# Mutating an antibody Fv against a DUF4248 protein

The target is a DUF4248 domain-containing protein from Bacteroidales.

Target sequence: MKTETTATSVNPKEMPETANSTRIQTYSKSQLATLYLPHIQSASARRTLRSWIAQNTELQAALAQTGYSEKAILLTPAQVGLFFKFLGEP

Starting Fv, numbered sequentially along each chain: VH: QITLKESGPTLVKPTQTLTLTCTFSGFSLSSPLAIVSWIRQPPGKALEWLALIDSMDHKNNNPSLKSRLTVTKDTSKNQVVLTMTNMDPVDTATYYCARVHPRKGFDYWGQGTLVTVSS VL: DIQMTQSPSSLSTSVGDRVTITCRASQGINNKLAWYQQKPGKAPKLLIYEASNLYSGVASRFSGSGSGTDFTFTISSLQPEDVATYFCQQYEESPYTFGQGTKLEIK

Structure prediction before any mutation:
Amino acid sequence: MKTETTATSVNPKEMPETANSTRIQTYSKSQLATLYLPHIQSASARRTLRSWIAQNTELQAALAQTGYSEKAILLTPAQVGLFFKFLGEP
Amino acid sequence: QITLKESGPTLVKPTQTLTLTCTFSGFSLSSPLAIVSWIRQPPGKALEWLALIDSMDHKNNNPSLKSRLTVTKDTSKNQVVLTMTNMDPVDTATYYCARVHPRKGFDYWGQGTLVTVSS
Amino acid sequence: DIQMTQSPSSLSTSVGDRVTITCRASQGINNKLAWYQQKPGKAPKLLIYEASNLYSGVASRFSGSGSGTDFTFTISSLQPEDVATYFCQQYEESPYTFGQGTKLEIK
Repeated sequence: MKTETTATSVNPKEMPETANSTRIQTYSKSQLATLYLPHIQSASARRTLRSWIAQNTELQAALAQTGYSEKAILLTPAQVGLFFKFLGEP
Repeated sequence: QITLKESGPTLVKPTQTLTLTCTFSGFSLSSPLAIVSWIRQPPGKALEWLALIDSMDHKNNNPSLKSRLTVTKDTSKNQVVLTMTNMDPVDTATYYCARVHPRKGFDYWGQGTLVTVSS
Repeated sequence: DIQMTQSPSSLSTSVGDRVTITCRASQGINNKLAWYQQKPGKAPKLLIYEASNLYSGVASRFSGSGSGTDFTFTISSLQPEDVATYFCQQYEESPYTFGQGTKLEIK
């Protein structure tokens, strides 16, 4: 199953990413979901991510502090960091 | 600290159904990263991927064996179960379960269990 | 299905030598390539993921390189404990597939 990332990148001059970590950067919700679930269709991965949020009250509370919106297409690097913290790093 | 262990019969007769269980310790199958595969290796031969199940019961089976394989999960027991129908002597192999990390591949493996299919 | 072709099938060399094993995918796999070490009677052990990333706890003498369809695994200075069979594996798309293996021995 093929994974594709089209996120708006951080300026590479400012911060090289670590070799063994998934980069914290802007992702769409579909792109983030596919990082966790590359073996299923993107729409199914996105629905699964929504279910994980609904099941994790600590993640919900943390996201609320960032102005997270269920309707937003893109996630900020701060929000992506919270997903990695509470769901594990893909 | 994360460990997997395969259990089940070591000898089955042709045409019988094989049921193998993979038990996880140190890692919850309810975790978003709980992606589990079954892999087999006939003696002296290459590894063959069989099936995958994730934390939300999404499944992928090897198409060459699809009608013979069923993978299920019991999150309360932290177990994944492989069922393989109509066993044949060519299915004699060591069977492994492994955790699949979406970026790193198959990073934790059980010790394996040899299943012999013989009359 | 993506076929993984590994070369050579066996290799015999001396302690301290540089070892090189190659793996070719039948189509591009977006660097979703892993290398495993397997000793007799044991499960495979992950050494390299994403073609070139050293897995945690793996000795630095092991390395991987390549992209597209052509990949290389290297042991910079062979040690006695490295006697094993080595496999490449693609995990870009199902069915996930393994190379046939390279049996490494010491002269």

Every structure and change in binding described here is computed, not measured.

## Trial 1: H:L33N

With H:L33N in place, predicted binding falls sharply. (H: and L: mark the antibody's heavy and light chains; target residues have no prefix.) H:L33, in CDR-H1, rests against Y36 and G88, and the mutant cannot be placed reliably on the target. In this setting, a polar amide may be a poor replacement for leucine's hydrophobic contact.

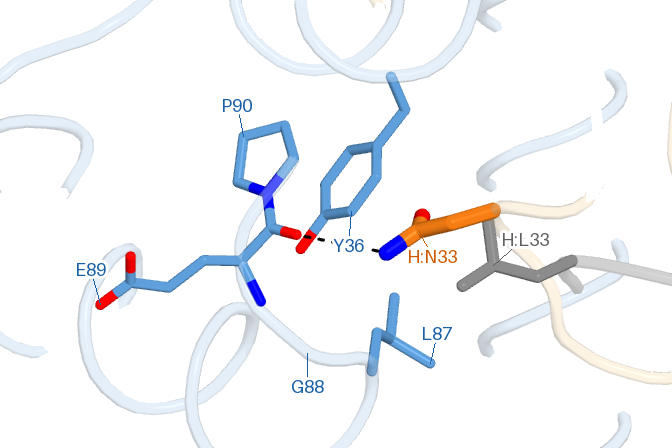
H:L33N near Y36, G88 and E89, with the old side chain gray, the new one orange and target residues blue. Only one of the repeated predictions is pictured each time, with dashes for its possible hydrogen bonds; the text counts only contacts that most of the models share.

## Trial 2: H:S55Y+L:Y49L+L:S94W

Relative to the starting design, H:S55Y+L:Y49L+L:S94W is predicted to strongly disfavor complex formation. Beforehand, H:S55 in CDR-H2 grazes W52, framework residue L:Y49 hydrogen-bonds to N20, and L:S94 in CDR-L3 makes no lasting contact. Added bulk or the missing hydroxyl could be responsible, but no dependable structure emerges to tell.

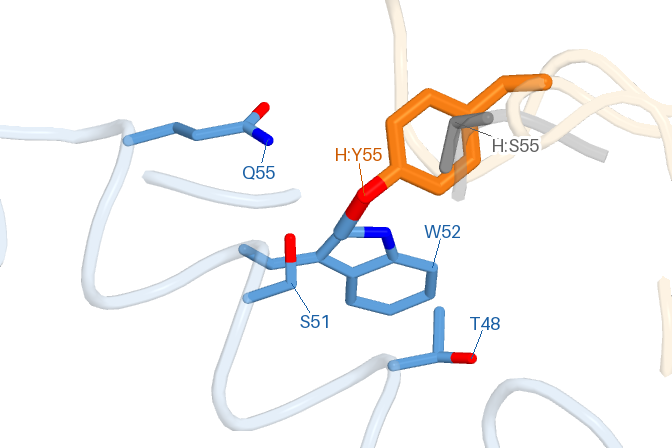
H:S55Y beside T48, S51, W52 and Q55.

## Trial 3: H:D54N

For this binder, H:D54N greatly hinders predicted binding. H:D54, in CDR-H2, lies against L37 and H39 and hydrogen-bonds to the latter. Asparagine keeps the size but removes the charge, and the complex becomes uncertain, suggesting that H39 prefers a carboxylate partner.

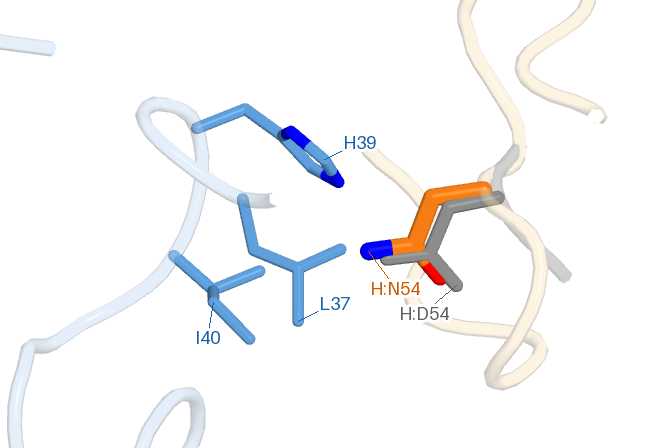
H:D54N overlaid on the earlier pose, with L37, H39 and I40.

## Trial 4: L:Y49V

For L:Y49V, computed binding to the target is lower. Valine cannot make tyrosine's hydrogen bond to N20 and loses touch with the target. The antibody shifts and H:K104 meets N20 instead, which apparently does not compensate.

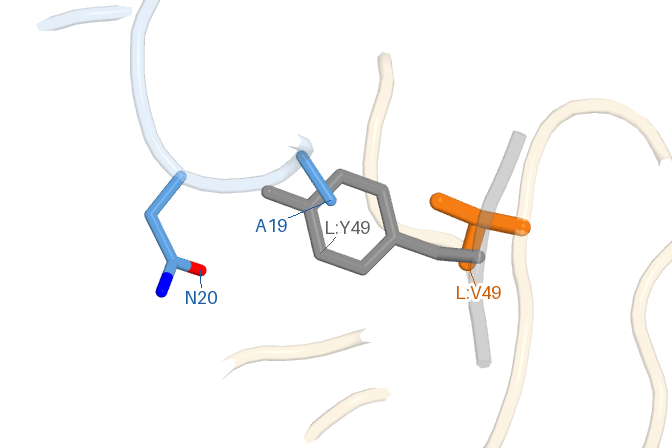
L:Y49V near A19 and N20.

## Trial 5: H:L33P+L:E92K

With H:L33P+L:E92K in place, modelled binding drops steeply, and no convincing complex forms. Proline may distort the loop that meets Y36 and G88. L:E92, in CDR-L3, shares a backbone hydrogen bond with M1, which lysine could in principle keep despite its opposite charge. The two effects cannot be separated here.

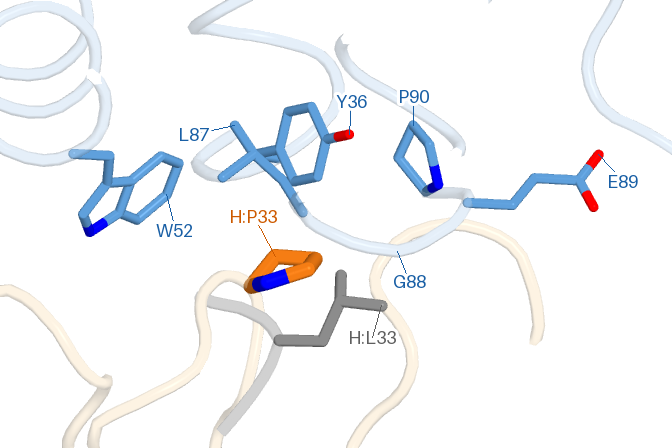
H:L33P superimposed on the earlier pose, near Y36, W52 and G88.

## Trial 6: H:D54H+L:Y49T

Against the starting design, still the best so far, H:D54H+L:Y49T is expected to make complex formation much less favorable. The pair removes both the carboxylate that bonds to H39 and the tyrosine that bonds to N20. Either loss may contribute, though the new contacts are too uncertain to read.

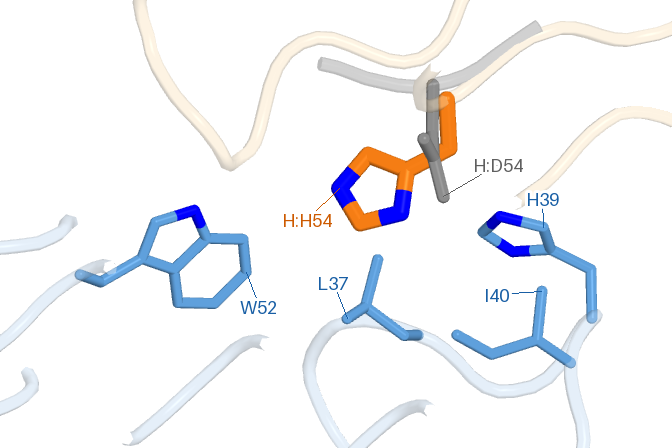
H:D54H laid onto the earlier pose, with L37, H39 and I40.

## Trial 7: H:R103I

H:R103I hinders this antibody's predicted binding. The CDR-H3 arginine touches S21 and hydrogen-bonds to T22 and the N20 backbone. Isoleucine instead meets R23, L35 and P90 in a shifted pose, where L:E50 gains a salt bridge to R23 and L:Y49 loses its bond to N20. The new contacts seem not to repay the old.

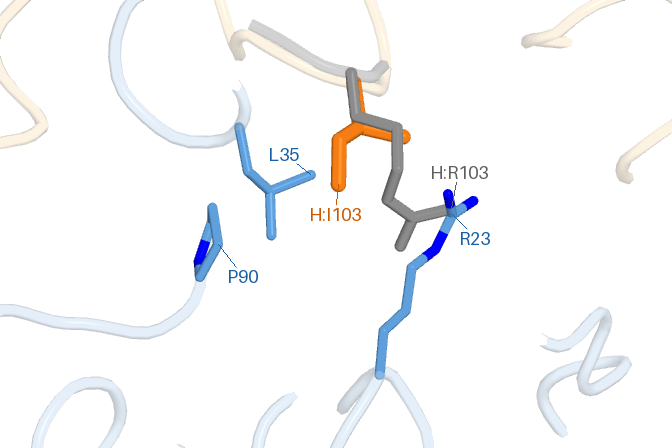
H:R103I near R23, L35 and P90, with the old binder laid onto the new pose.

## Trial 8: H:L33N+H:H101R+L:S94T

For H:L33N+H:H101R+L:S94T, predicted binding is higher, and all three mutations carry forward. H:N33 still lies against Y36 and G88 and adds a hydrogen bond to the E89 backbone. In CDR-H3, H:R101 keeps histidine's bond to that backbone and now also bonds to the backbone of P90. L:T94, like the serine before it, has no stable contact. The pose shifts, breaking the bonds from H:R103 to N20 and T22 and from L:Y49 to N20.

H:L33N fares badly alone, so its effect appears to depend on context. Asparagine and arginine may together hold the target's C-terminal backbone, but no single mutation can take the credit.

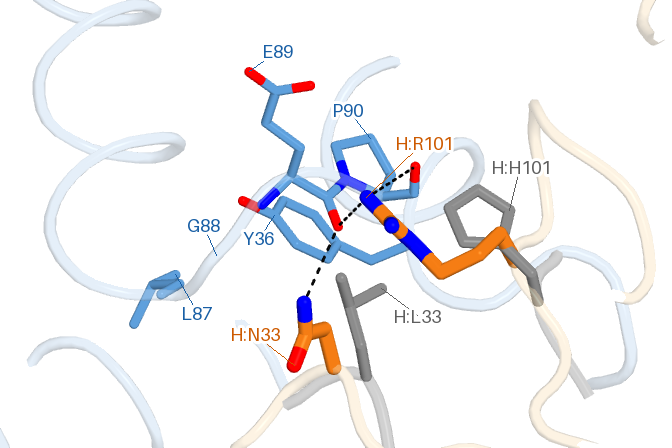
H:L33N+H:H101R beside Y36, G88, E89 and P90.

## Trial 9: H:N33H+H:P102W+L:E50L

With H:N33H+H:P102W+L:E50L in place, predicted binding falls far below the new best, leaving no trustworthy pose. Histidine may disturb the bond from H:N33 to E89, and tryptophan may not fit where H:P102 nestles against P38 and P90. L:E50, in CDR-L2, has no regular contact to lose. Any of the three could contribute.

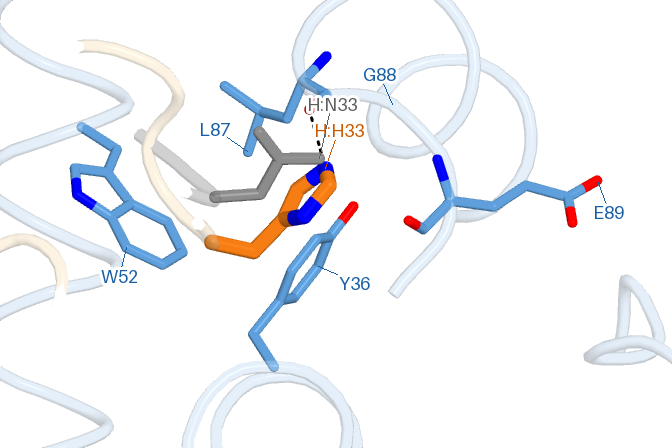
H:N33H near Y36, G88 and E89.

## Trial 10: H:R101K

Relative to the best design so far, H:R101K seems to leave modelled complex formation about unchanged, so arginine stays. Lysine retains the bond to the E89 backbone and touches P90 without bonding to it. Elsewhere, E17 gains a salt bridge with H:R103 but approaches the like-charged L:E50. Either long, positive side chain appears to serve.

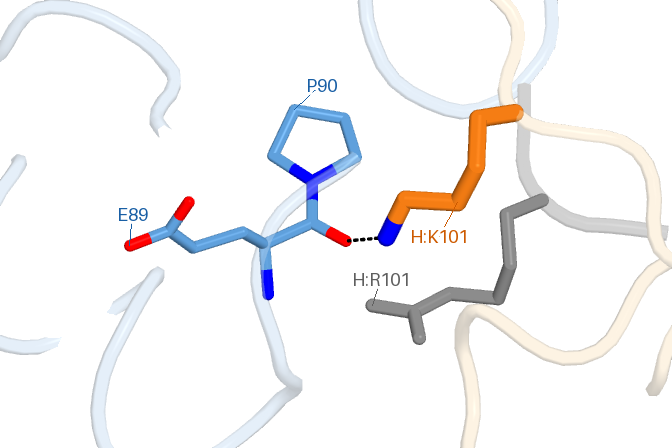
H:R101K beside E89 and P90.

## Trial 11: H:N60V

For this binder, H:N60V helps predicted binding and is kept. In CDR-H2, asparagine only brushes H39 in the current pose, whereas valine settles against it. A compact hydrophobic group probably completes the surface that H:I35, H:L52 and H:D54 offer this histidine.

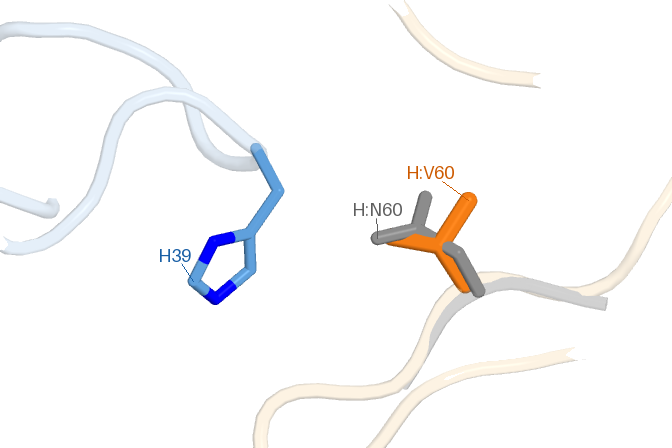
H:N60V next to H39.

## Trial 12: H:S55G+H:M56F+H:K104R

For H:S55G+H:M56F+H:K104R, computed binding is much lower. Glycine gives up a faint contact with W52, while phenylalanine keeps methionine's contact there and adds T48. In CDR-H3, arginine trades lysine's contact with S21 for a salt bridge to E89 and a hydrogen bond to the N20 backbone, which L:Y49 also reaches. However, H:I35 and H:V60 both part from H39. That loss plausibly outweighs the gains: where contacts lie can matter more than adding new ones.

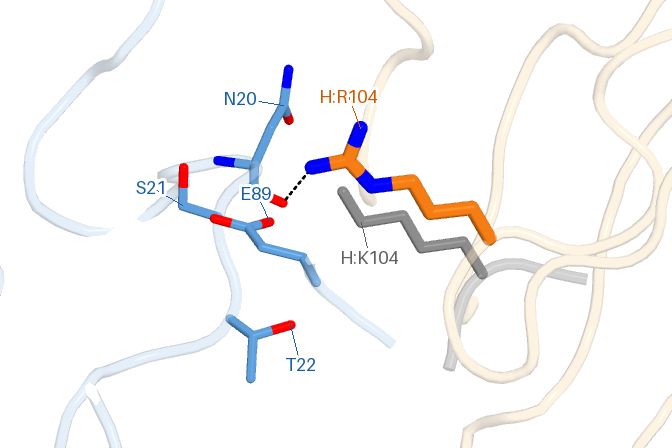
H:K104R with N20, S21, T22 and E89.

## Trial 13: H:N33T+H:V100I

With H:N33T+H:V100I in place, expected binding falls. Threonine still meets Y36 and G88 but lacks asparagine's bond to E89, while neither H:V100 nor its replacement engages the target. H:D54 loses L37, and L:Y49 gains a bond to the N20 backbone. The missing E89 bond is a plausible cause, although the isoleucine could act indirectly through CDR-H3.

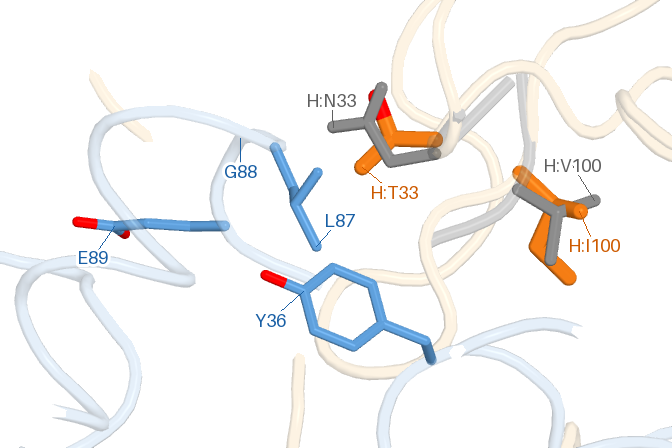
H:N33T+H:V100I, shown with Y36, G88 and E89.

## Trial 14: H:D54T

Compared with the best design so far, H:D54T is predicted to disfavor complex formation severely. The aspartate's contacts with L37 and H39 give way to an unresolved interface. Neutral, branched threonine fares as asparagine does, strengthening the inference that the carboxylate matters.

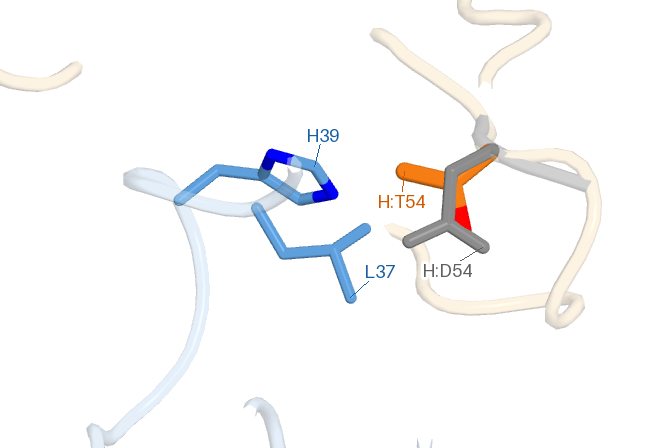
H:D54T overlaid on the earlier pose, beside L37 and H39.

## Trial 15: H:N33H+H:I35S+H:K104Q

H:N33H+H:I35S+H:K104Q badly hinders modelled binding, and no reliable arrangement is found. The mutations replace the amide bonded to E89, shrink a hydrophobic CDR-H1 neighbor of H39, and neutralize the lysine touching S21. Their separate costs are unknown.

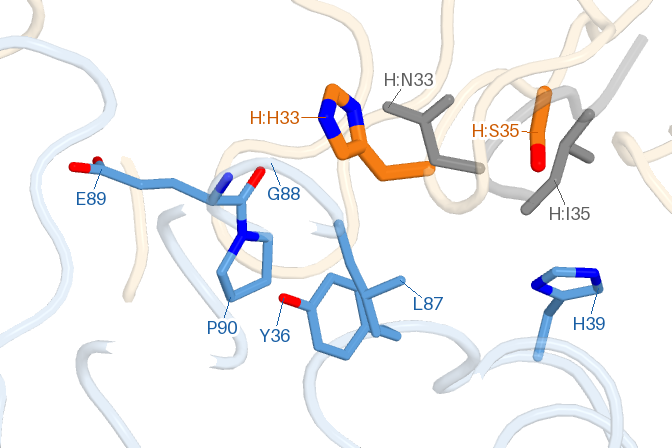
H:N33H+H:I35S near Y36, H39 and E89.

## Trial 16: H:V100T+L:Y49P

For H:V100T+L:Y49P, predicted binding is higher, and both mutations are retained. Neither position has a steady target contact before or after, so contacts do not explain the gain. Unlike in trial 4, L:Y49 has no bond to N20 to lose, which may make it easier to replace.

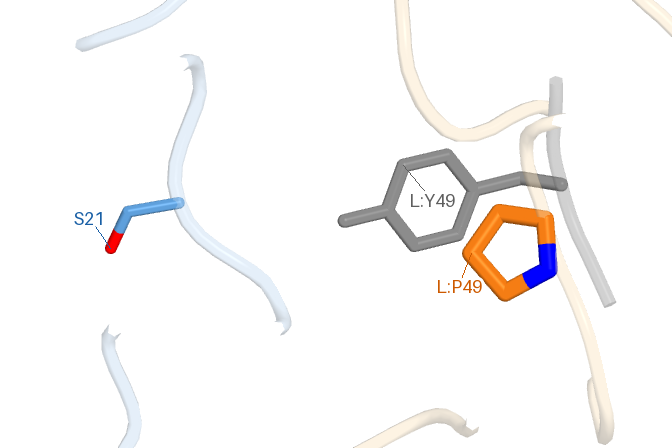
L:Y49P, shown with S21.

## Trial 17: H:N33P

With H:N33P in place, computed binding falls sharply. Proline keeps the Y36 contact but loses G88 and the bond to E89. H:P32 also leaves L87 and H:D54 leaves L37, though H:M56 gains T48. The rigid ring cannot donate a hydrogen bond and probably reshapes the loop.

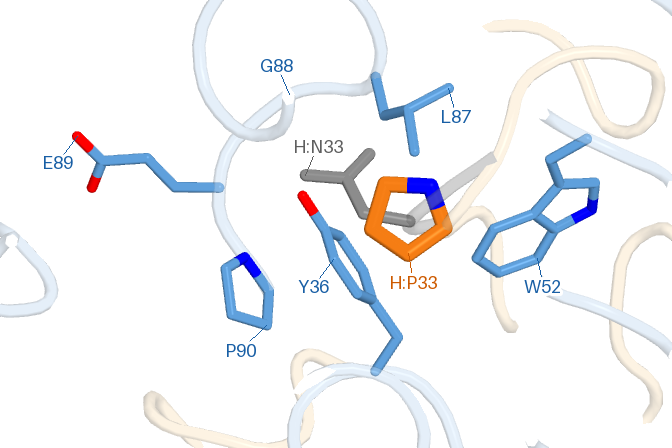
H:N33P near Y36, L87, G88 and E89.

## What this target wants from a binder

The best design overall comes from trial 16 and is predicted to bind far better than the start. It carries H:L33N+H:N60V+H:V100T+H:H101R+L:Y49P+L:S94T.

Final sequence: VH: QITLKESGPTLVKPTQTLTLTCTFSGFSLSSPNAIVSWIRQPPGKALEWLALIDSMDHKVNNPSLKSRLTVTKDTSKNQVVLTMTNMDPVDTATYYCARTRPRKGFDYWGQGTLVTVSS VL: DIQMTQSPSSLSTSVGDRVTITCRASQGINNKLAWYQQKPGKAPKLLIPEASNLYSGVASRFSGSGSGTDFTFTISSLQPEDVATYFCQQYEETPYTFGQGTKLEIK

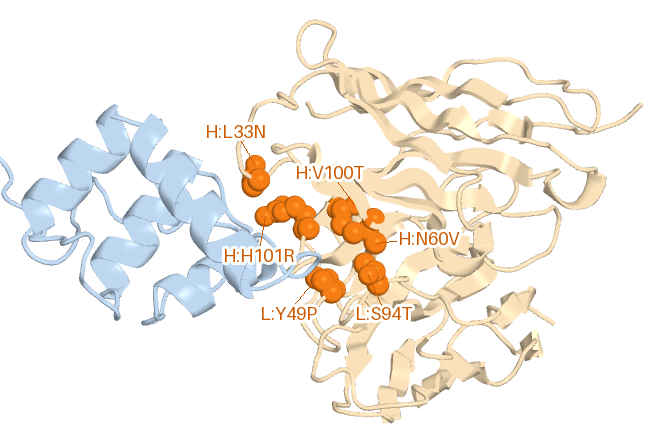
The final complex, with the target pale blue, the binder pale orange and mutated side chains as orange spheres.

The predictions favor an interface carried by the heavy chain. Around H39, they favor aspartate at H:54 with hydrophobic neighbors H:I35, H:L52 and H:V60. At the backbone of E89 and P90, they favor hydrogen-bond donors: asparagine at H:33 together with arginine or lysine at H:101.

Other contacts surround these sites: H:P32 with W52 and L87, H:M56 with W52, H:H58 with I40 and T48, and H:P102 with Y36, P38 and P90. None of these positions is tested alone. H:R103 meets L35 and P90, and is preferred to isoleucine in the starting design.

The predictions argue against replacing H:D54, putting proline at H:33, or introducing asparagine there by itself. They also suggest avoiding combinations that win contacts elsewhere while loosening the packing around H39.